Client: The target is 3-oxoacyl-ACP reductase from Pseudomonadota: MAMATKQIQDAGAGRVKVLGVLADVRDPATLAAAASTVKTELGDVSGIVAAAGIGGASRAEDLSLEELNNVMAVNVGGVLSTCQAFVKGMIERRDGRIVIIGSINSFGGQPGRMHYTASKHAVVGMVKNLAIEWGHHNVRVNGIAPGPVDTPLLRRNVPPSFMENVFEDRIPLGRLARAEELASASLMLLSDAASYINGAMLVVDGGMTAGPFTRRQGMDMGSRRLLEAGVYSEAK

The starting minibinder is: SEEEEENRLLSEIYRFPTRRDDDGDDVILDKMGAPLSFEDEDGEIEFGLFVVDFSGYKVSDISSALESRLNVLSAIFKLAVL

Computed backbone of the complex, before any changes:
């Protein structure tokens, strides 16, 4: 808690106030208590980024209901509980902007991640329905579907060879997203620049999910040579 | 100053939308809550609500206001287990 609070505070260059409170999104009572503390110390909150999530990996034939239910509790139930902790005040003030973090797995899948994929597909339905229900209260609800983001956590868990052979091959921009690139999309959705954007999922993935082909296993129908080689760009 | 003129031109050219805070000042994003899941010092997943109050940055300094929001959001996405 203290280290994460300091990292966010330092990013504000000492000119913002940051309050970090322990709150488990699976437990609505902890969120309600945290929201009450925030209202007392800082006042009303106008924007929410629902970024709590968990992953995991299990072959579908070995996946337990307990593991599935835990992922659903965080990634789906936690989104609902987060919205419920703040939205009544937003409705009363007619002032609210909510960004829910989905994934490219909101629209596709990945081996070993059936539970995660299911949870992130559910988020799309939640964004649509909450946008419909709260729109006439001047509360907007949108989502971001990120591809892989270059973070210390990802770098610890992804070998350099996988970065080169999978992400460079699968992502048309040829690289992971920077965290700043999700920040830009989120800020736009949280601002009045997005005043007519409601119920939308914005894919921020460098083109990764735009099509089924890869650089090494694609086809360039505009070039006989590349088509016969089974690629859509020259090697290197 | 040249910085003041630059900020005035940016606000006039782009017309970045703002809203009023409780003190009557124009702001881009006043207060933001972000519930996160993140790794603690022991590598265990911890859950927290982080609330950021940007009211120290007003629209009179648009460049700094945008930068503070972007840097804070970037830090959140670097921490988050998504």

Consultant: All structures and outcomes here are computed predictions, with no experimental confirmation.

Client: What does the first trial, F38Q in the binder's third strand, do?

Consultant: The predicted effect is negative. Phe38 rests against the target's Met1 and Ala4, whereas glutamine only grazes Ala4. A polar amide probably covers this nonpolar patch less well than a ring. The starting sequence remains the working design.

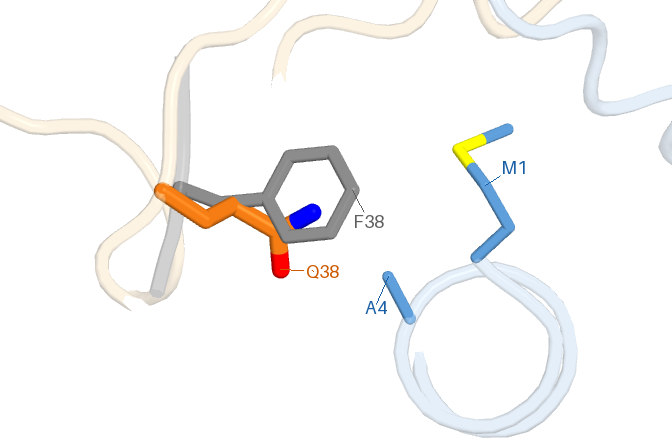
F38Q beside target Met1 and Ala4, with the old side chain gray, the new one orange and target residues blue. Throughout, dashed lines are the polar contacts of just the one model drawn; the description keeps to bonds found in a majority of the models.

Client: What about K31R, in the same strand?

Consultant: Predicted binding is about the same, so lysine stays. Arginine retains the backbone hydrogen bonds to target Ser46 and Gly47 and extends its contact from Leu42 along the loop to Val45. With the charge preserved, that extra reach brings no evident benefit.

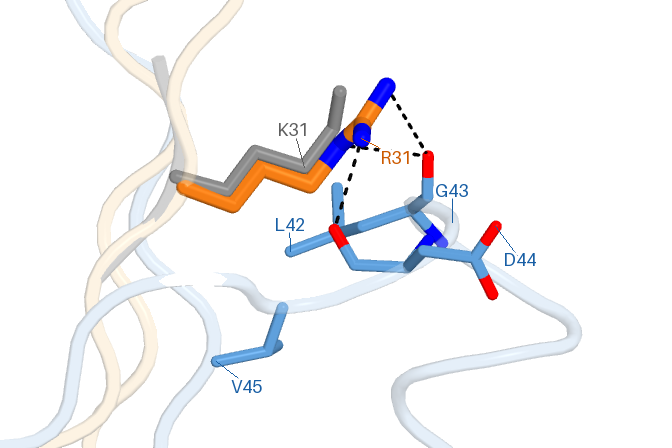
K31R with target Leu42, Gly43, Asp44 and Val45.

Client: And T18V in the first strand, with Y57F in a loop?

Consultant: The pair is predicted to diminish binding and is dropped. Valine loses Thr18's faint contact with target Asp192, while phenylalanine lies against target Arg15 as tyrosine does. Both edits remove a hydroxyl near a charged residue, which may matter, but their effects cannot be separated.

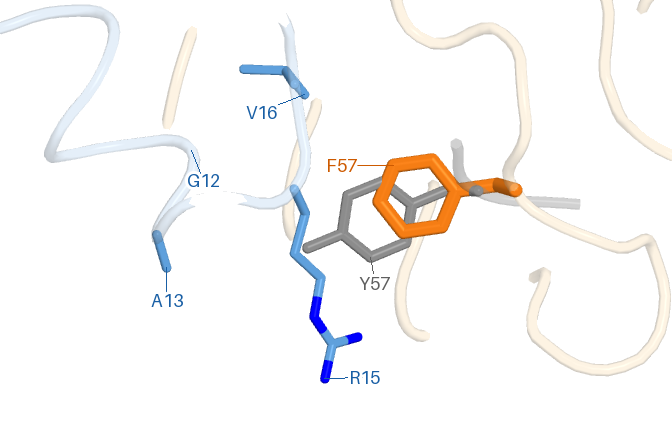
Y57F near target Gly12, Ala13, Arg15 and Val16.

Client: How do the loop edits L29F and L82F fare?

Consultant: Their predicted effect is neutral, and neither is kept. Phe82 retains the backbone hydrogen bond to target Tyr116 and adds nonpolar contact with Ile101, Pro146, Val149 and Leu182. Phe29, however, loses leucine's contact with target Leu190, so a gain and a loss may cancel.

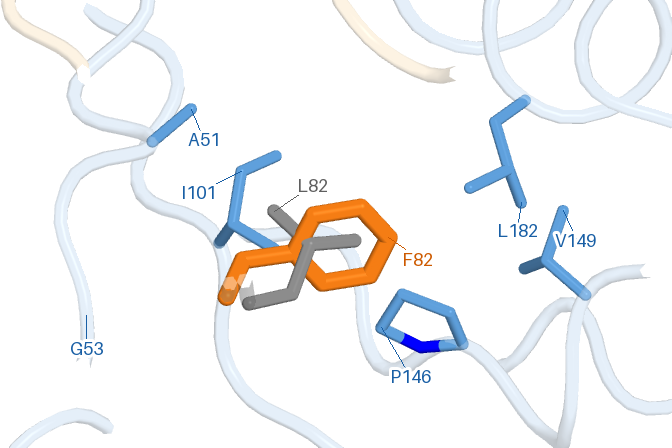
L82F among target Ile101, Pro146, Val149 and Leu182.

Client: Suppose F38Y is combined with L82Q?

Consultant: The prediction hardly moves, so the working design stands. Tyr38 preserves the ring's contacts with target Met1 and Ala4. At the binder's tail, Gln82 trades the bond to target Tyr116 for hydrogen bonds to Lys120 and the Ala51 backbone, suggesting that this site can also satisfy a polar side chain.

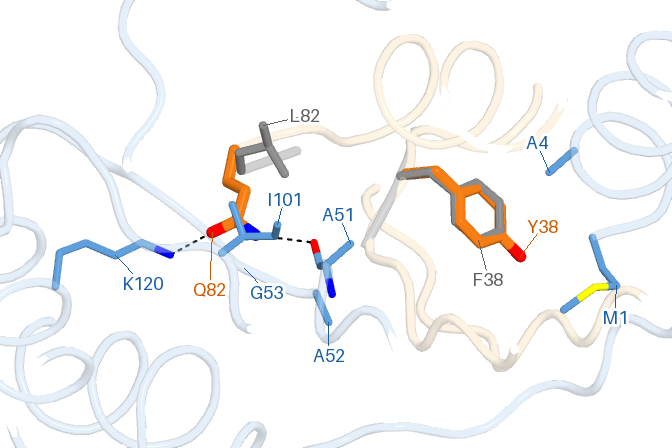
L82Q and F38Y with target Met1, Ala4, Ala51, Gly53 and Lys120.

Client: What comes of D53I in the fourth strand and L70D in the second helix?

Consultant: The predicted effect is strongly negative, and both are discarded. Leu70 sits against Ala183, Ser184 and Leu187 on a target helix, while aspartate only brushes the first two. Ile53 keeps its backbone bond to target Lys17 and adds contact with that residue and Leu42. Putting a charge on a largely nonpolar helix face is the likelier cause, though it is not tested alone.

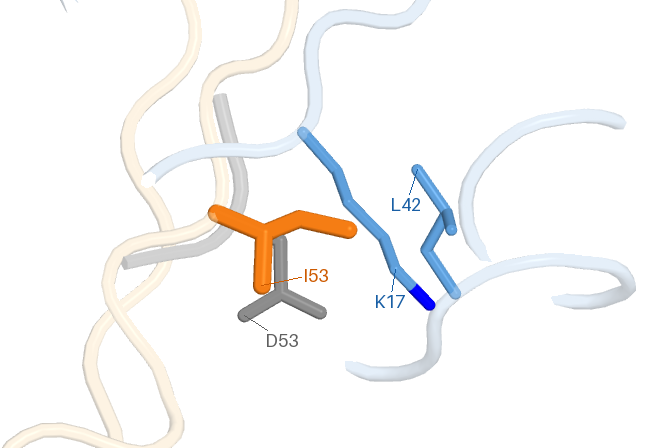
D53I beside target Lys17 and Leu42.

Client: What happens with P35A, in the third strand?

Consultant: It is predicted to boost binding and enters the working design. Alanine gives up proline's contact with target Ala50 but still touches Thr82, and its backbone now bonds to Val49 as well as Ala51 and Ala52. Proline has no backbone NH to donate, so alanine plausibly completes the pairing between binder and target strands.

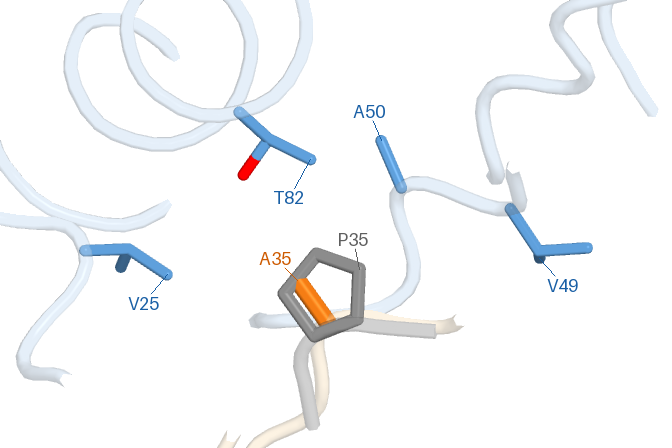
P35A with target Val25, Val49, Ala50 and Thr82.

Client: And K31F with E39Y, along that strand?

Consultant: Predicted binding stays level, and neither carries forward. Phe31 covers much the same target loop as lysine, from Leu42 to Val45. Tyr39 still meets target Leu153 but loses glutamate's salt bridge to Arg156. That bridge may be dispensable, or the new rings may compensate for it.

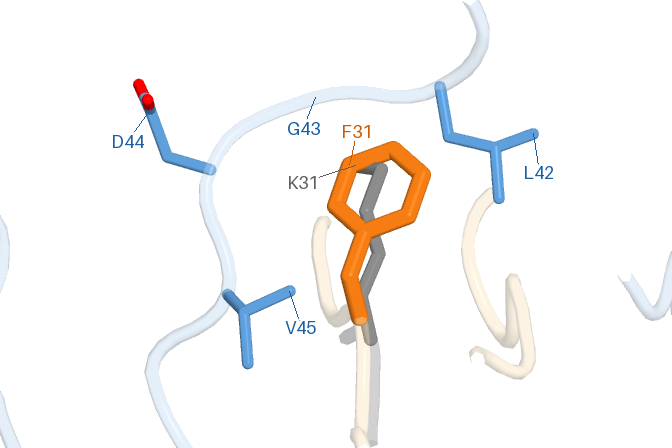
K31F beside target Leu42, Gly43, Asp44 and Val45.

Client: How about A75S in the second helix, with A80I in the following loop?

Consultant: Together they have a negative predicted effect, so both alanines remain. Ser75 skims target Gln7, Ile8 and Ala11 just as alanine does. Ile80 makes fuller contact with target Ala51, but binder Leu82 loses its hydrogen bond to target Tyr116. The added bulk might displace the tail, although either edit could be responsible.

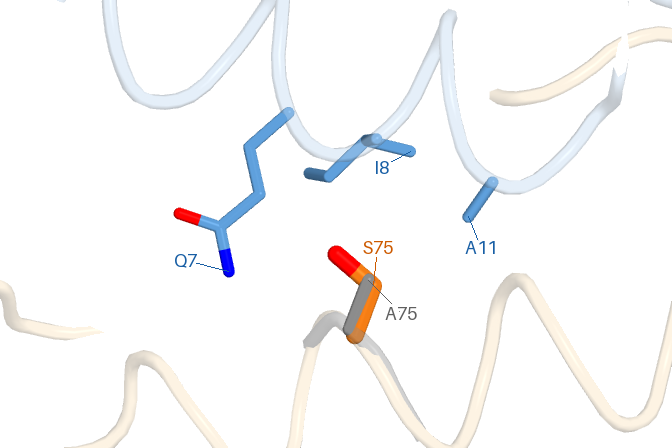
A75S near target Gln7, Ile8 and Ala11.

Client: What does L49V do in the fourth strand?

Consultant: It makes no appreciable predicted difference, and leucine is retained. Valine keeps the backbone bond to target Val21 and the contacts with Ala34 and Phe86. The smaller hydrophobic side chain apparently does the same job.

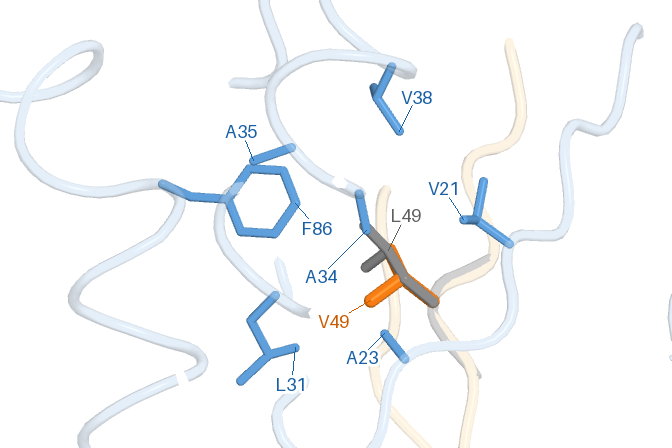
L49V among target Val21, Ala34, Val38 and Phe86.

Client: And G33V, in the third strand?

Consultant: The predicted effect is neutral, so glycine stays. Both residues pair with the backbone of target Gly47 and Val49, and valine also reaches Ile48 and Phe86. There seems to be room for a side chain, but the contacts do not explain why filling it brings no gain.

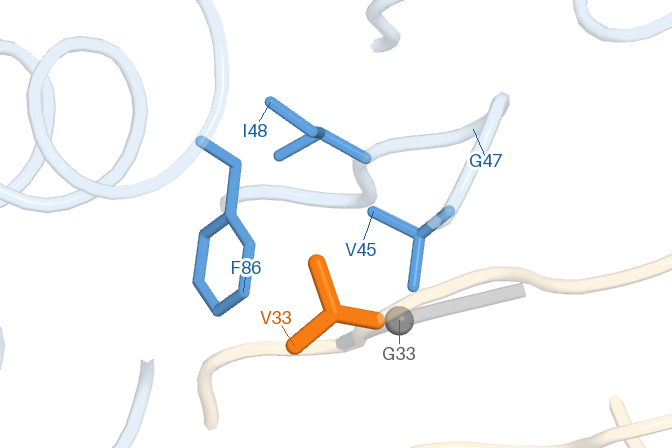
G33V with target Val45, Gly47, Ile48 and Phe86.

Client: What about L36F, further along?

Consultant: Binding is predicted to hold steady, and the edit is left out. Phenylalanine keeps leucine's contact with target Ala51 and adds Ile8. These nonpolar neighbors appear to accept a ring without needing one.

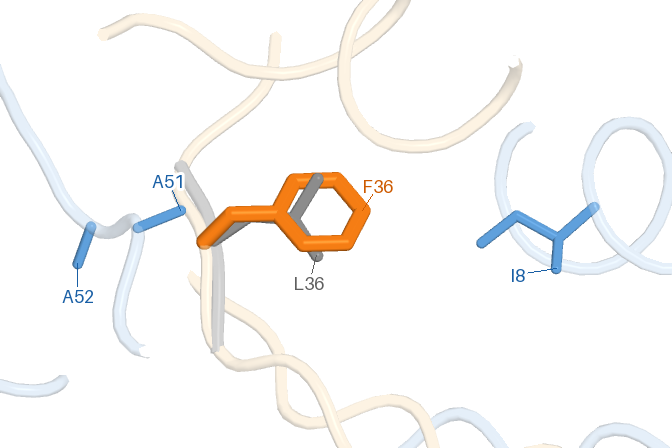
L36F near target Ile8, Ala51 and Ala52.

Client: How does L82V fare at the binder's tail?

Consultant: The prediction is essentially unchanged, so Leu82 remains. Valine touches target Ile101 and preserves the hydrogen bond to Tyr116. That bond uses the binder's backbone, which may be why it survives a change of side chain.

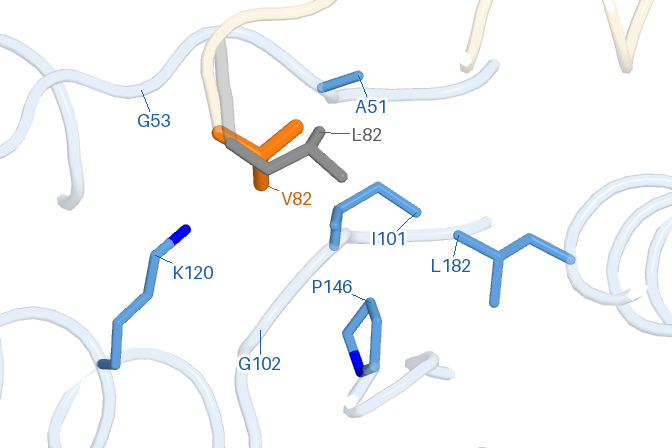
L82V among target Ile101, Lys120, Pro146 and Leu182.

Client: And V51I, in the fourth strand?

Consultant: This edit is predicted to be neutral and is not adopted. Isoleucine keeps valine's backbone bond to target Leu19 and its contacts with Val38 and Leu42, while extending to Val45 and Phe86. Valine probably fills this hydrophobic spot adequately already.

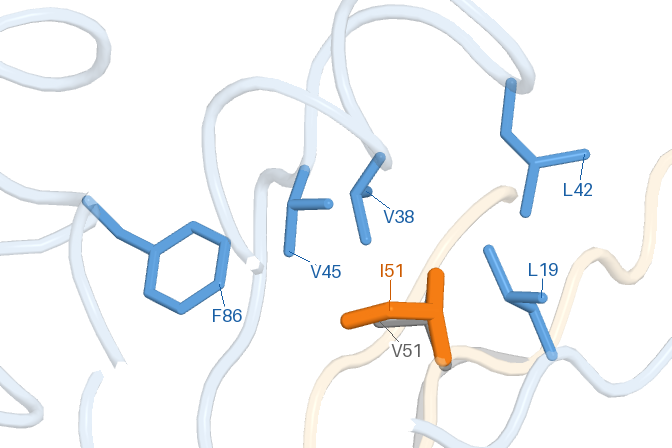
V51I with target Leu19, Val38, Leu42, Val45 and Phe86.

Client: What happens next door, with V52L?

Consultant: It is predicted to diminish binding, so valine stays. Val52 lies against target Val16 and Val18, but leucine holds only Val18. The lost Val16 contact may be the cost, suggesting that fit matters more here than added hydrophobic bulk.

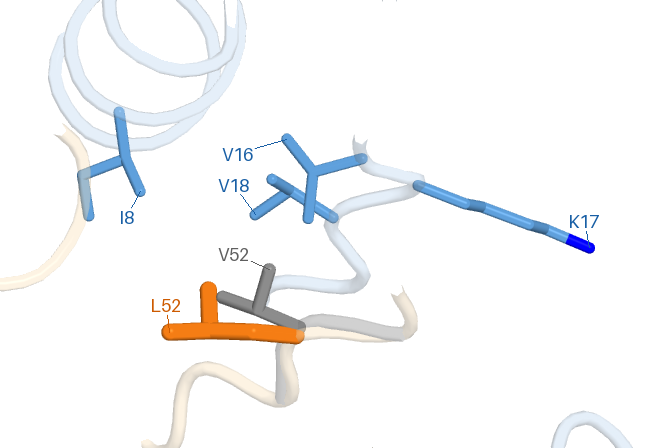
V52L beside target Ile8, Val16, Lys17 and Val18.

Client: What about V52D together with L36M?

Consultant: Predicted binding is little changed, and the working design takes neither. Met36 touches target Ala51 as leucine does. Asp52 keeps target Val16 and loses Val18, the reverse of Leu52. That fits the idea that Val16 matters more, although the paired edit leaves it uncertain, and the tolerance of a charge here is unexplained.

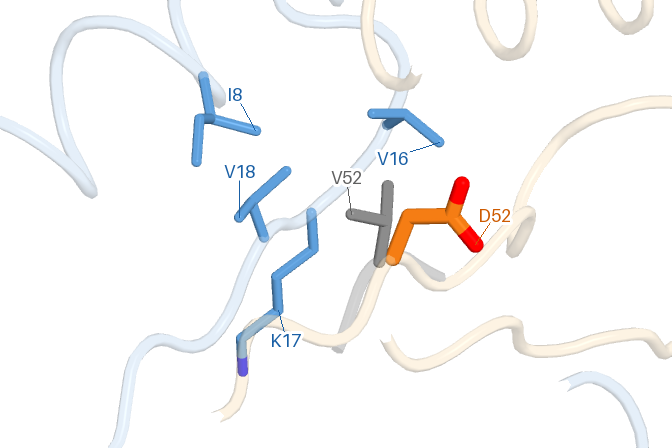
V52D beside target Ile8, Val16, Lys17 and Val18.

Client: How do D30Y in a loop and S68A in the second helix turn out?

Consultant: The predicted effect is positive, and both join the working design. Asp30 has no stable target partner, whereas Tyr30 settles against Ser46. Position 68 shifts from light contact with target Gly12 and Val16 to light contact with Ala11. Elsewhere, binder Ile13 gains a backbone bond to target Asp192, and binder Arg15 forms a salt bridge with target Asp95. The ring's added surface, alanine's preference for helices or those indirect changes could all contribute, so neither edit earns the credit alone.

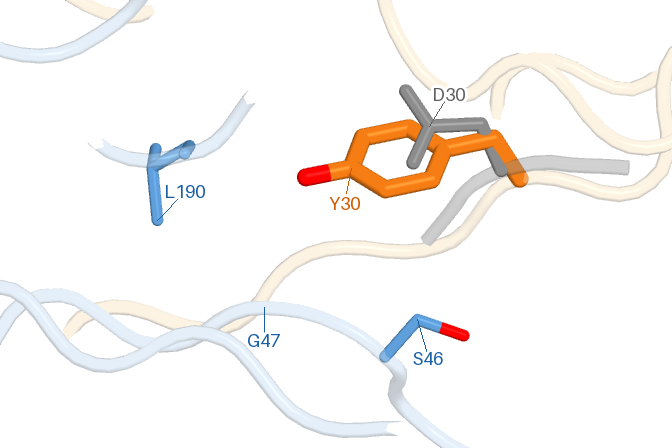
D30Y near target Ser46, Gly47 and Leu190.

Client: And F38Y paired with the loop edit G56S?

Consultant: The predicted effect is negative, and the pair is set aside. Tyr38 again keeps target Met1 and Ala4, while Ser56 hydrogen-bonds to target Arg15, which glycine scarcely reaches. Those contacts do not explain the decline. Since F38Y is tolerated alongside L82Q, losing glycine's flexibility is a possible cause, but neither edit is isolated.

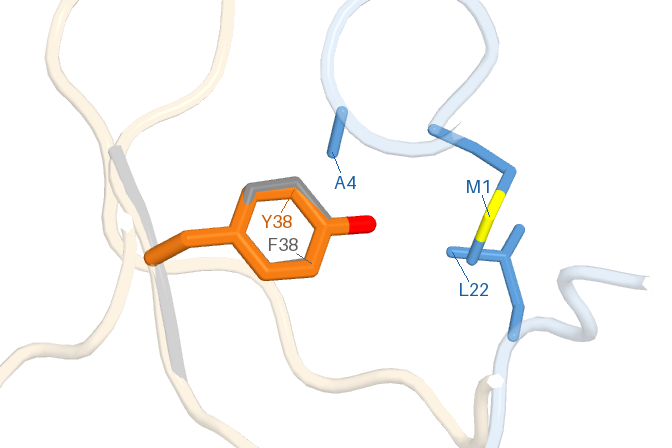
F38Y with target Met1, Ala4 and Leu22.

Client: Which design is best overall?

Consultant: The one carrying P35A, D30Y and S68A, which together are predicted to boost binding greatly over the start: SEEEEENRLLSEIYRFPTRRDDDGDDVILYKMGAALSFEDEDGEIEFGLFVVDFSGYKVSDISSALEARLNVLSAIFKLAVL

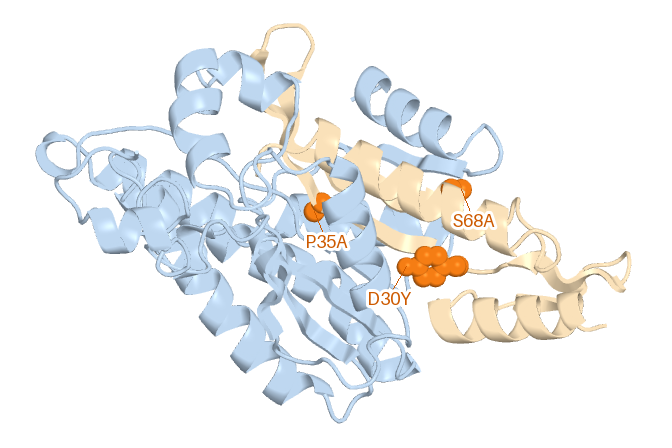
The final complex, with the target pale blue, the binder pale orange and the side chains from P35A, D30Y and S68A as orange spheres.

Client: So what does this target want from a binder?

Consultant: The predictions favor backbone pairing supported by nonpolar side chains. Binder Gly33 and Ala35 pair along the target from Gly47 to Ala52, with position 35 favoring a residue that offers a backbone NH. Binder Phe47, Leu49, Val51 and Asp53 pair with target Ala23, Val21, Leu19 and Lys17, respectively.

Around that framework, they favor a ring at binder position 38 over target Met1 and Ala4, modest aliphatic residues at 49 and 51, and a side chain at 52 that reaches target Val16. The binder's second helix sets hydrophobic Leu70, Leu73 and Phe77 against the target helix around Ala183. Binder Tyr30 and Ala68 are favored as a pair, while positions 31 and 82 appear to accept varied chemistry.

The predictions argue against proline at 35, glutamine at 38, leucine at 52 and probably aspartate at 70. They also give little reason to enlarge a side chain merely to touch more of the target.